# Mutations in a minibinder against an HTH HARE-type domain

The target was the HTH HARE-type domain-containing protein from Dehalococcoides mccartyi.

Target sequence: MERKTIKRLRAAISSGKLTQEFTAAQVNKVLGVDWAGTFLPKHRVGNPGNNTELFIRIRAGLYRLNN

Starting minibinder sequence: SAEFTAAVVDAMLAKVPEAQRAEARVLVTAKLERFLRNPGKDPEDEDEPPTRESLIRHISDFYESEGSGVIYDITGLDISNYEEFKAAVREIVQ

Predicted starting complex, target first:
């Protein structure tokens, strides 16, 4: 079962409101939230906390979904 | 406080070339101040109490995403000093 936050991101990408590669600022703006700046790095592939790997960091500040 | 913010920004700029440091300072400071006023609630953490460790973690995460992103936009450098930065923040938060 996929997380509500991931479903929201996929819907935003599918509708064209968010690009497939995104910044935390873009996610915050598009979803009307304030948590992406910590959520994206917390859940990136290779995160030091062993949190669920939901994102791939492409470069400093730029992420995509970990499909 | 202003002193705390400035110390954290100094740590974020440690590897930024001197020529670009003034520009980076302005933009990173603005983003950090916005973050500290409203760090956001992690959708996975319902009622996480504020602790020294959570503050260090949140500032480190902010640097990895928004801070380093601004630095990349200015310099073209992907500066990956995240463990060094986290250690610096730990000293500042002491």
């Amino acid at each position: 079962m996929e997380r509500k936050t991931i479903k929201r991101l996929r819907a935003a990408i599918s509708s064209g409101k968010l690009t497939q590669e995104f910044t935390a600022a873009q996610v915050n703006k598009v979803l009307g939230v304030d948590w992406a700046g910590t959520f994206l790095p917390k859940h990136r592939v290779g995160n030091p906390g062993n949190n669920t790997e939901l994102f791939i960091r492409i470069r400093a500040g730029l992420y995509r979904l970990n499909n | 406080s202003a002193e705390f913010t400035a110390a954290v920004v100094d740590a974020m700029l440690a590897k930024v070339p001197e020529a670009q440091r003034a520009e980076a300072r302005v933009l990173v400071t603005a983003k950090l101040e916005r973050f500290l006023r409203n760090p956001g609630k992690d959708p996975e953490d319902e009622d996480e109490p504020p602790t020294r460790e959570s503050l260090i973690r949140h500032i480190s995460d902010f640097y990895e995403s928004e801070g380093s992103g601004v630095i990349y936009d200015i310099t073209g450098l992907d500066i990956s000093n995240y463990e060094e930065f986290k250690a610096a923040v730990r000293e500042i938060v002491q």

All structures and binding effects described here were predicted by computation, and none was measured.

1. The first candidate placed asparagine at the binder's Pro39, tryptophan at Glu44 and asparagine at Ser65. Loop residue Pro39 had grazed the target's Asp34, while Glu44, in the same loop, had paired with its Arg3 and rested on Phe39. Ser65, in helix 3, had hydrogen-bonded to the target's Gly37 backbone and touched Pro41 and Tyr63. Computed binding fell sharply, and the starting design remained the parent sequence, the best so far. No reliable complex emerged, though losing the charge pair may have contributed.

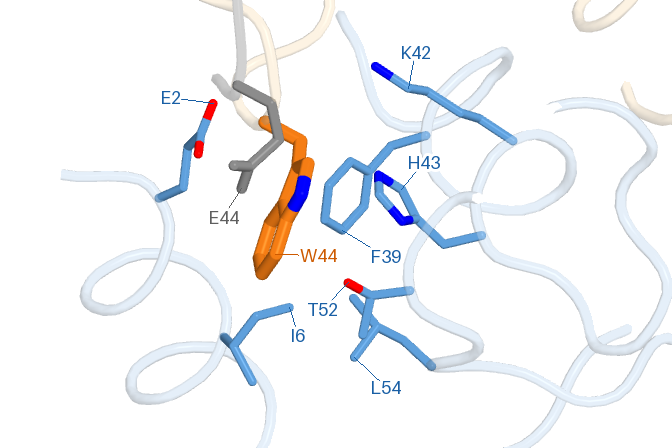
Tryptophan in place of Glu44 near the target's Phe39, Lys42 and His43, with the old side chain gray, the new one orange and target residues blue. Throughout, dashed lines are the polar contacts of just the one model drawn; the text follows the consensus of the predictions, so the two can differ.

2. This candidate carried tyrosine in place of Asn38, asparagine in place of Lys41 and valine in place of Asp45, all in the binder's loop. Asn38 had hydrogen-bonded to the target's Asp34, Lys41 had brushed Asp34 and Trp35, and Asp45 had formed a salt bridge with Lys42. It was expected to be a much weaker binder. Tyr38 touched Asp34 without the hydrogen bond, and the other new residues made only faint contact. The binder shifted and its Asp42 also lost the target's Lys42, suggesting that these polar links had held the loop in position.

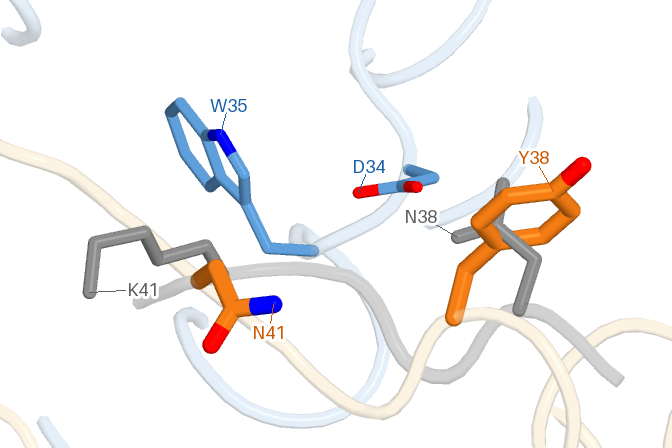
Tyrosine in place of Asn38 and asparagine in place of Lys41, with the target's Asp34 and Trp35.

3. Asparagine replaced the binder's Pro43, which had lain against the target's Thr5, Trp35 and Phe39, and leucine replaced the adjacent Glu44, the partner of the target's Arg3. The predicted effect was strongly negative. The binding geometry was uncertain, but the loop had given up both a rigid ring suited to aromatic neighbours and a complementary charge, and either could have mattered.

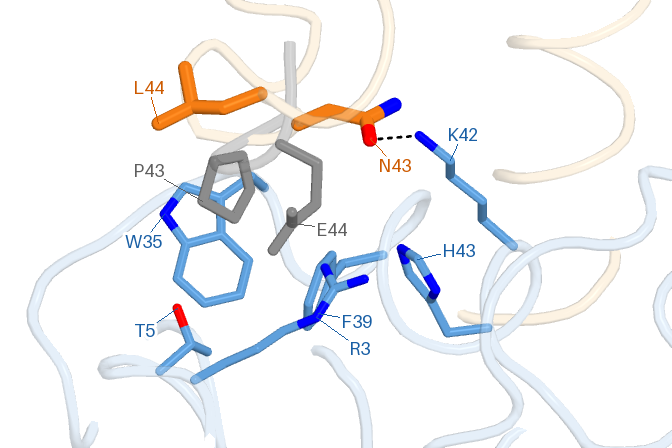
Asparagine in place of Pro43 and leucine in place of Glu44, with the target's Arg3, Thr5, Trp35 and Phe39.

4. The binder received leucine in place of Phe35, which had rested on the target's Thr38 from helix 2, and phenylalanine in place of Lys41, which had grazed the target's Asp34 and Trp35. The candidate scored far below the parent sequence. Phe41 settled against Trp35, and the binder's Asp42 and Ser68 gained packing against the target's Lys42 and Ala60, but Leu35 scarcely reached Thr38. The added contacts apparently could not offset the smaller side chain at 35 or the lost charge at 41.

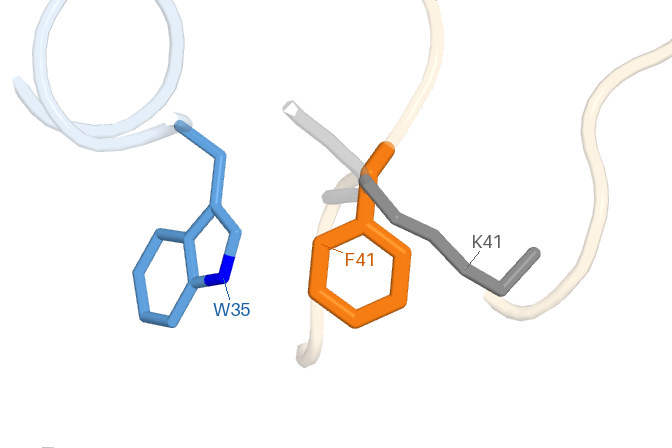
Phenylalanine in place of Lys41, beside the target's Trp35.

5. Histidine was introduced at the binder's Gly40, a loop residue lightly touching the target's Asp34 and Trp35, and aspartate at Tyr72, which had leaned on the target's Arg59 from helix 3. These mutations were expected to reduce affinity greatly. No dependable placement was found. The loop may have needed glycine's flexibility, or aspartate may have been too short to replace a ring lying along arginine.

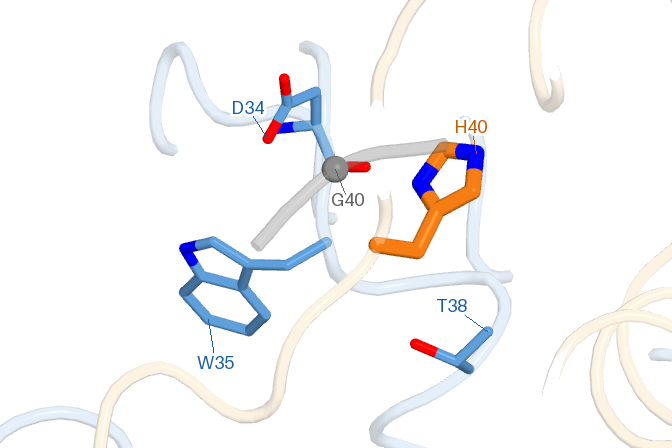
Histidine in place of Gly40, near the target's Asp34, Trp35 and Thr38.

6. The next candidate had serine in place of Asp42 and arginine in place of Tyr82. The binder's Asp42 had formed a salt bridge from the loop to the target's Lys42, and Tyr82, in helix 4, had packed against and hydrogen-bonded to the target's Arg57. Computed binding went up, and this became the parent sequence. Ser42 lay against the target's Trp35 and Phe39, and Arg82 against its Pro48. The binder's Pro43 left Phe39, while Glu44 gained hydrogen bonds to the target's Lys4 backbone and to the backbone and side chain of Thr5. A small, neutral residue may have seated the loop better on the aromatic patch, although the two mutations were not tested separately.

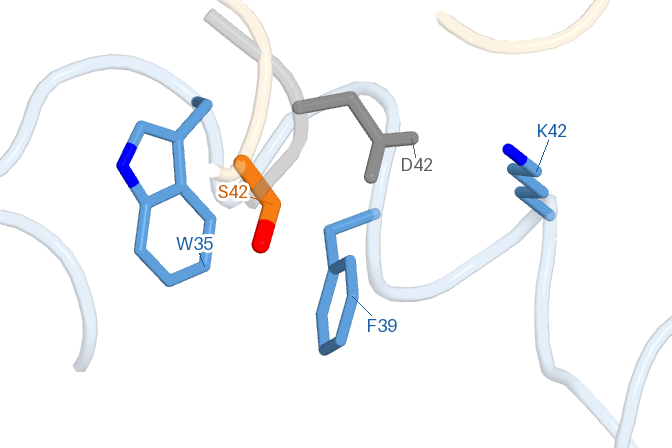
Serine in place of Asp42, with the target's Trp35, Phe39 and Lys42.

7. Tryptophan replaced the binder's Phe35, which had touched the target's Thr38, and arginine replaced Glu66, which had packed from helix 3 against the target's Ala24 and Gly37. The result was expected to be a far weaker binder, and it could not be placed with confidence. Both side chains had grown, so crowding was plausible, as was repulsion between the new arginine and this largely basic face of the target.

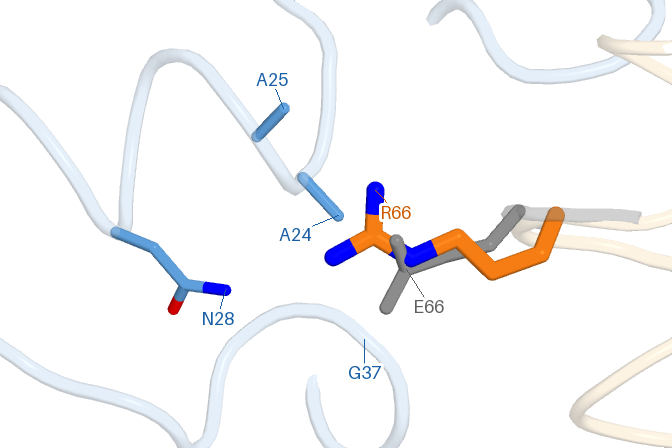
Arginine in place of Glu66, near the target's Ala24, Ala25, Asn28 and Gly37.

8. Here arginine in place of the binder's Glu66, beside the target's Ala24 and Gly37, accompanied proline in place of Asp61, a helix 3 residue that had rested on the target's Thr38 and Pro41. Computed binding dropped steeply, leaving no credible arrangement. Proline lacks the amide hydrogen that a helix needs and may have distorted this one. Arg66 came under suspicion again but had not been isolated.

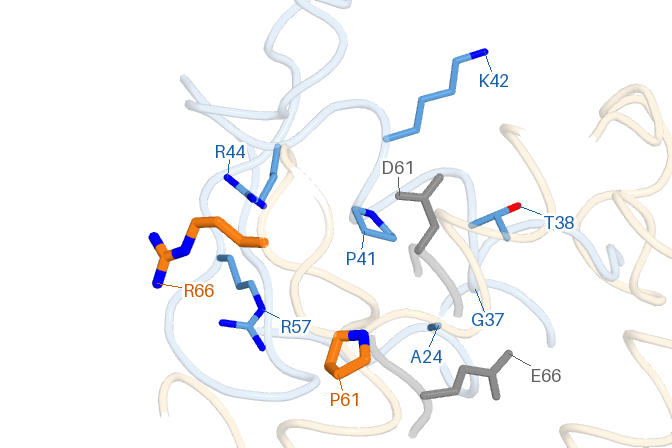
Proline in place of Asp61 and arginine in place of Glu66, overlaid on the parent's pose near the target's Ala24, Gly37, Thr38 and Pro41.

9. Tyrosine took the place of the binder's Pro39, which had skimmed the target's Asp34 and Thr38, and asparagine that of Glu64. From helix 3, Glu64 had packed against the target's Pro41, Arg44 and Arg57, forming a salt bridge to Arg44 and a hydrogen bond from its own backbone to Arg57. The predicted effect was large and negative, with no well-defined complex. Neutral asparagine could not have kept the salt bridge, and removing proline may also have loosened the loop.

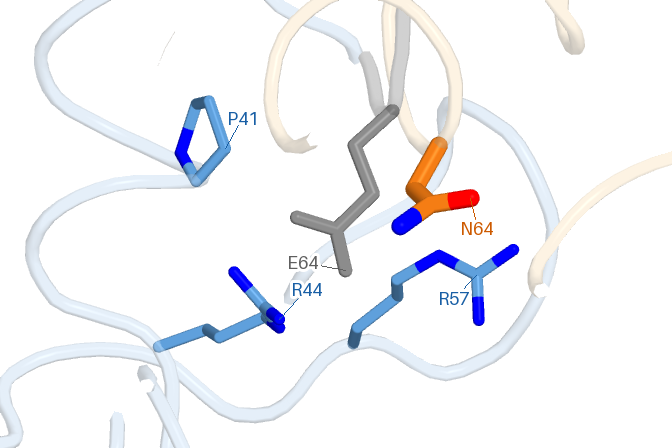
Asparagine in place of Glu64, with the target's Pro41, Arg44 and Arg57.

10. Three mutations fell in the binder's helix 3: arginine in place of Asp61, threonine in place of Glu64 and phenylalanine in place of Tyr72. The old residues had contacted, respectively, the target's Thr38 and Pro41; its Pro41, Arg44 and Arg57; and its Arg59 and Ala60. The candidate scored well below the parent sequence and had no trustworthy orientation. Removing two acids and adding a base near the target's Lys42 and Arg44 seemed a likelier cause than losing the tyrosine hydroxyl.

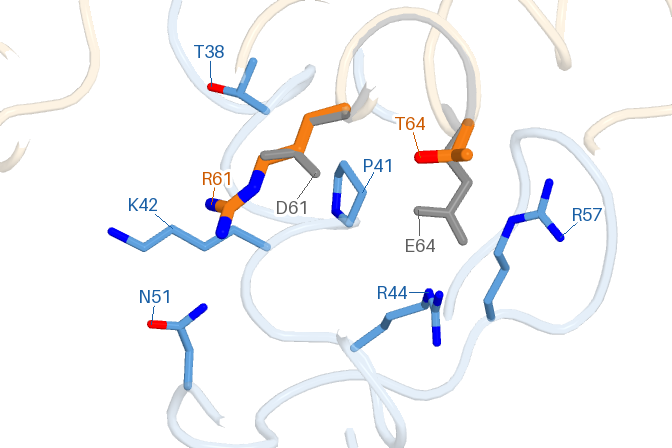
Threonine in place of Glu64 and arginine in place of Asp61, overlaid on the parent's pose near the target's Pro41, Lys42, Arg44 and Arg57.

11. The binder took glutamine in place of Asp61, which had lain on the target's Thr38 and Pro41, and leucine in place of Ser65, which had bonded to the target's Gly37 backbone beside Pro41 and Tyr63. A large reduction in affinity was expected, and the complex was left unresolved. Like the asparagine tried earlier, leucine may have been too large for a site so close to the target's backbone, though Asp61 had also lost its charge.

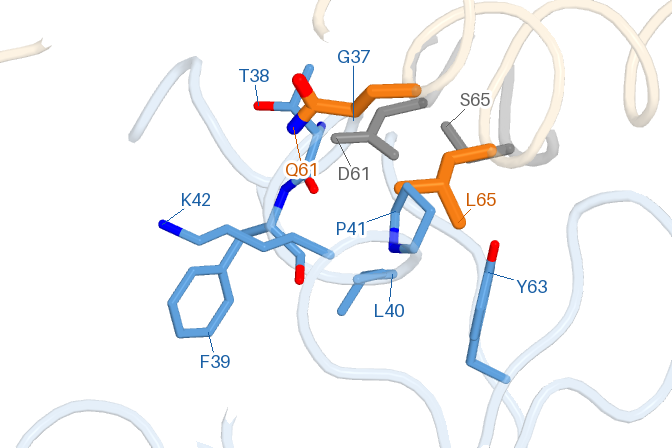
Leucine in place of Ser65 and glutamine in place of Asp61, overlaid on the parent's pose near the target's Gly37, Thr38, Pro41 and Tyr63.

12. In helix 3, serine replaced the binder's Phe62, which had only brushed the target's Gly37 and Thr38, and aspartate replaced Glu64, the partner of the target's Arg44. Computed binding went down substantially, and no convincing fit was obtained. Aspartate kept the charge but may have lacked the reach. Alternatively, the phenylalanine ring may have supported the binder's own fold.

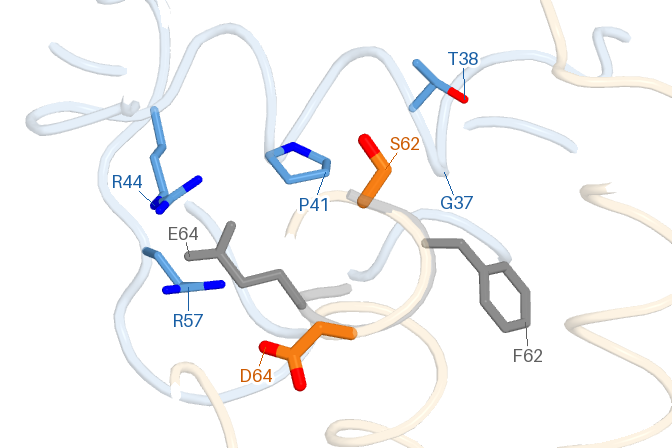
Aspartate in place of Glu64 and serine in place of Phe62, with the target's Gly37, Thr38, Pro41, Arg44 and Arg57.

13. Alanine replaced both Val70 in the binder's helix 3 and Lys86 in helix 4, neither of which had touched the target consistently. The pair was expected to enhance affinity and was carried into the parent sequence. Neither alanine made a steady contact. The binder's Asp61 now met the target's Lys42, while Tyr72 lost its Ala60 contact. These changes did not clearly explain the gain, which may have reflected alanine's preference for helices.

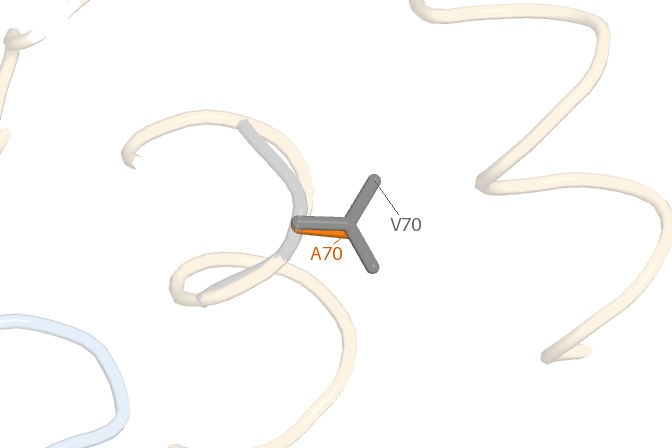
Alanine in place of Val70, with no target residue near enough to be drawn.

14. This candidate had tyrosine in place of Asp45 and alanine in place of Asp78, both in binder loops. Asp45 had formed salt bridges with the target's Arg3 and Lys42, hydrogen-bonded to His43 and touched Phe39. Asp78 had rested on the target's Ala60 and bonded to its backbone. The predicted effect was heavily negative. Tyr45 still packed against Phe39 and Lys42 but made no polar links, and Ala78 hardly reached Ala60. The binder's Ser65 gained packing on the target's Gly37, while Asp61 left Lys42. Packing alone seemed a poor substitute for the carboxylates.

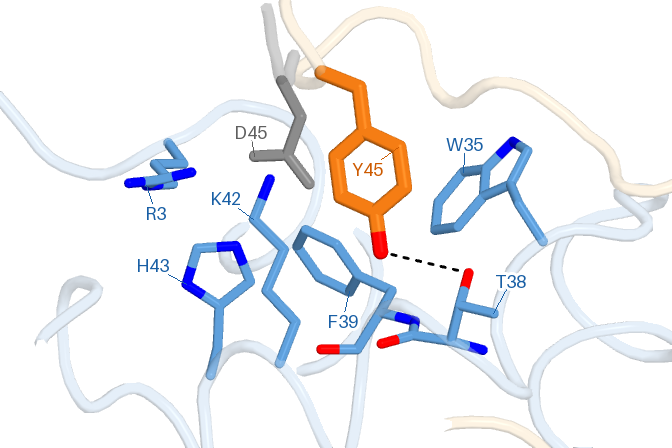
Tyrosine in place of Asp45, with the target's Arg3, Phe39, Lys42 and His43.

15. The binder received proline in place of Glu44, aspartate in place of Tyr72 and glutamate in place of Asp78. Glu44 had touched the target's Arg3 and hydrogen-bonded to Thr5, Tyr72 had lain on its Arg59, and Asp78 had bonded to its Ala60 backbone. The candidate was expected to be a much weaker binder, with no secure position on the target. Proline could not have reproduced glutamate's hydrogen bonds, but the other mutations may have shared responsibility.

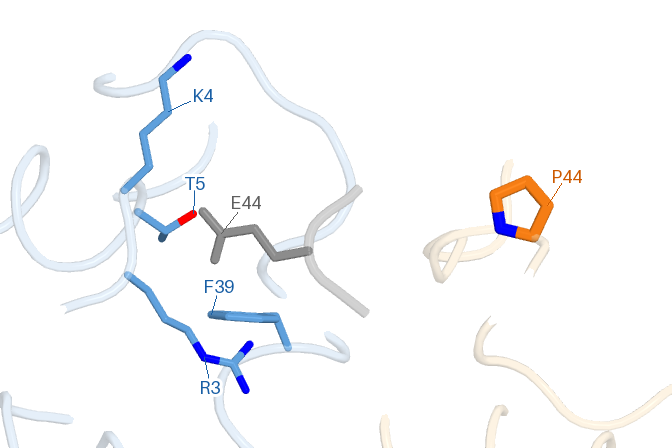
Proline in place of Glu44, overlaid on the parent's pose near the target's Arg3, Lys4, Thr5 and Phe39.

16. Threonine replaced Ser68 and glutamine replaced Gly69 in the binder's helix 3, and leucine replaced Ser80 in the following loop. Both serines had hydrogen-bonded to the target's Arg57, and Gly69 had grazed its Ala60 and Gly61. The candidate scored above the parent sequence and succeeded it. Thr68 kept the hydrogen bond and added packing on Ala60, Gln69 lay against Gly61, and Leu80 only brushed Arg57. The binder's His58 and Tyr72 also gained contact with the target's Thr38 and Ala60, respectively. Fuller coverage of the target's Ala60 loop, or a steadier helix without glycine, may have outweighed the bond lost at position 80.

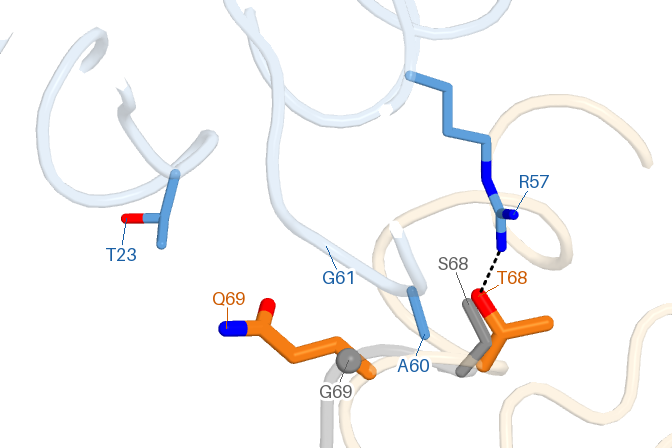
Threonine in place of Ser68 and glutamine in place of Gly69, with the target's Thr23, Arg57, Ala60 and Gly61.

17. Tyrosine was placed at the binder's Glu44, which had paired with the target's Arg3 and hydrogen-bonded to Thr5. Glutamate was placed at Asp78, which had paired with the target's Arg57, touched Arg59 and bonded to the Ala60 backbone. Computed binding fell far below that of the parent sequence. Glu78 preserved the aspartate's contacts. Tyr44 packed against the target's Met1, Thr5 and Trp35 and kept a bond to Thr5, but lost Arg3, and the binder's Asp45 lost its links to Arg3 and His43. This pointed to position 44 as the likelier cause.

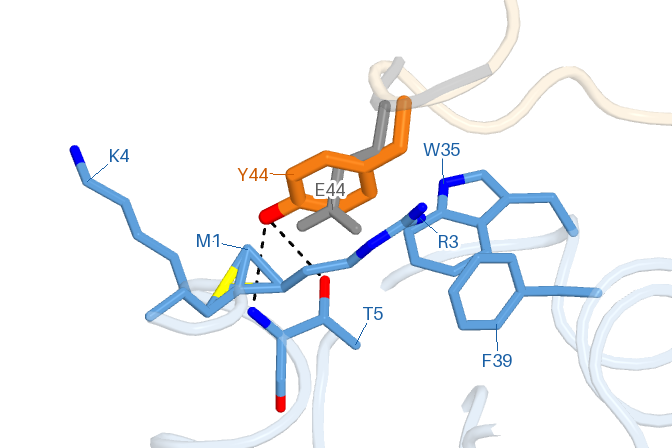
Tyrosine in place of Glu44, with the target's Met1, Arg3, Thr5 and Trp35.

The best design was candidate 16, which had a confidently modelled interface and was expected to be a far stronger binder than the starting design. It carried Ser42 and Arg82 from candidate 6, Ala70 and Ala86 from candidate 13, and its own Thr68, Gln69 and Leu80.

Final sequence: SAEFTAAVVDAMLAKVPEAQRAEARVLVTAKLERFLRNPGKSPEDEDEPPTRESLIRHISDFYESEGTQAIYDITGLDILNREEFAAAVREIVQ

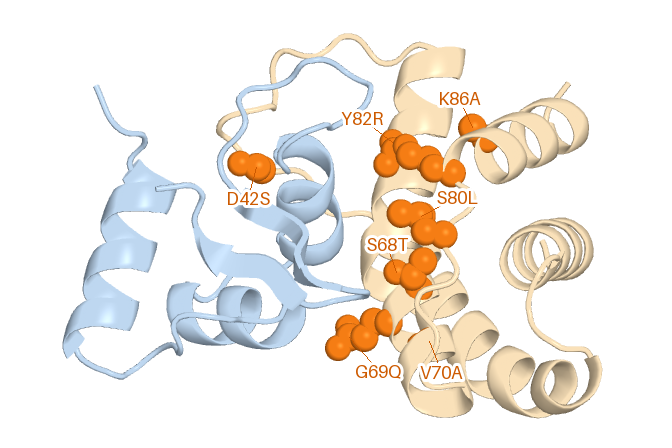
The whole final complex, with the target pale blue, the binder pale orange and side chains that differ from the start as orange spheres.

Because mutations were always combined, preferences at single positions remained inferences. The predictions favored acidic binder residues opposite the target's basic ones: Glu44 at Arg3 and Thr5, Asp45 at Arg3, Lys42 and His43, Glu48 and Asp61 near Lys42, Glu64 at Arg44, and Asp78 at Arg57. They also favored compact side chains on close-fitting surfaces, with the binder's Ser42 and Pro43 on the target's Trp35 patch and Ser65 against its Gly37 backbone. The binder's Phe35 covered the target's Thr38 and Asn38 bonded to its Asp34, while Thr68, Gln69 and Tyr72 covered the stretch from Arg57 to Gly61.

The predictions disfavored candidates that traded the acids at binder positions 44, 45 or 64 for uncharged residues, enlarged Ser65, put arginine at 61 or 66, or introduced proline at 61. Not every polar link was needed, since those of the binder's Asp42, Ser80 and Tyr82 were given up in improved candidates. Overall, the favored binder kept its central charge pairs and added modest packing around them.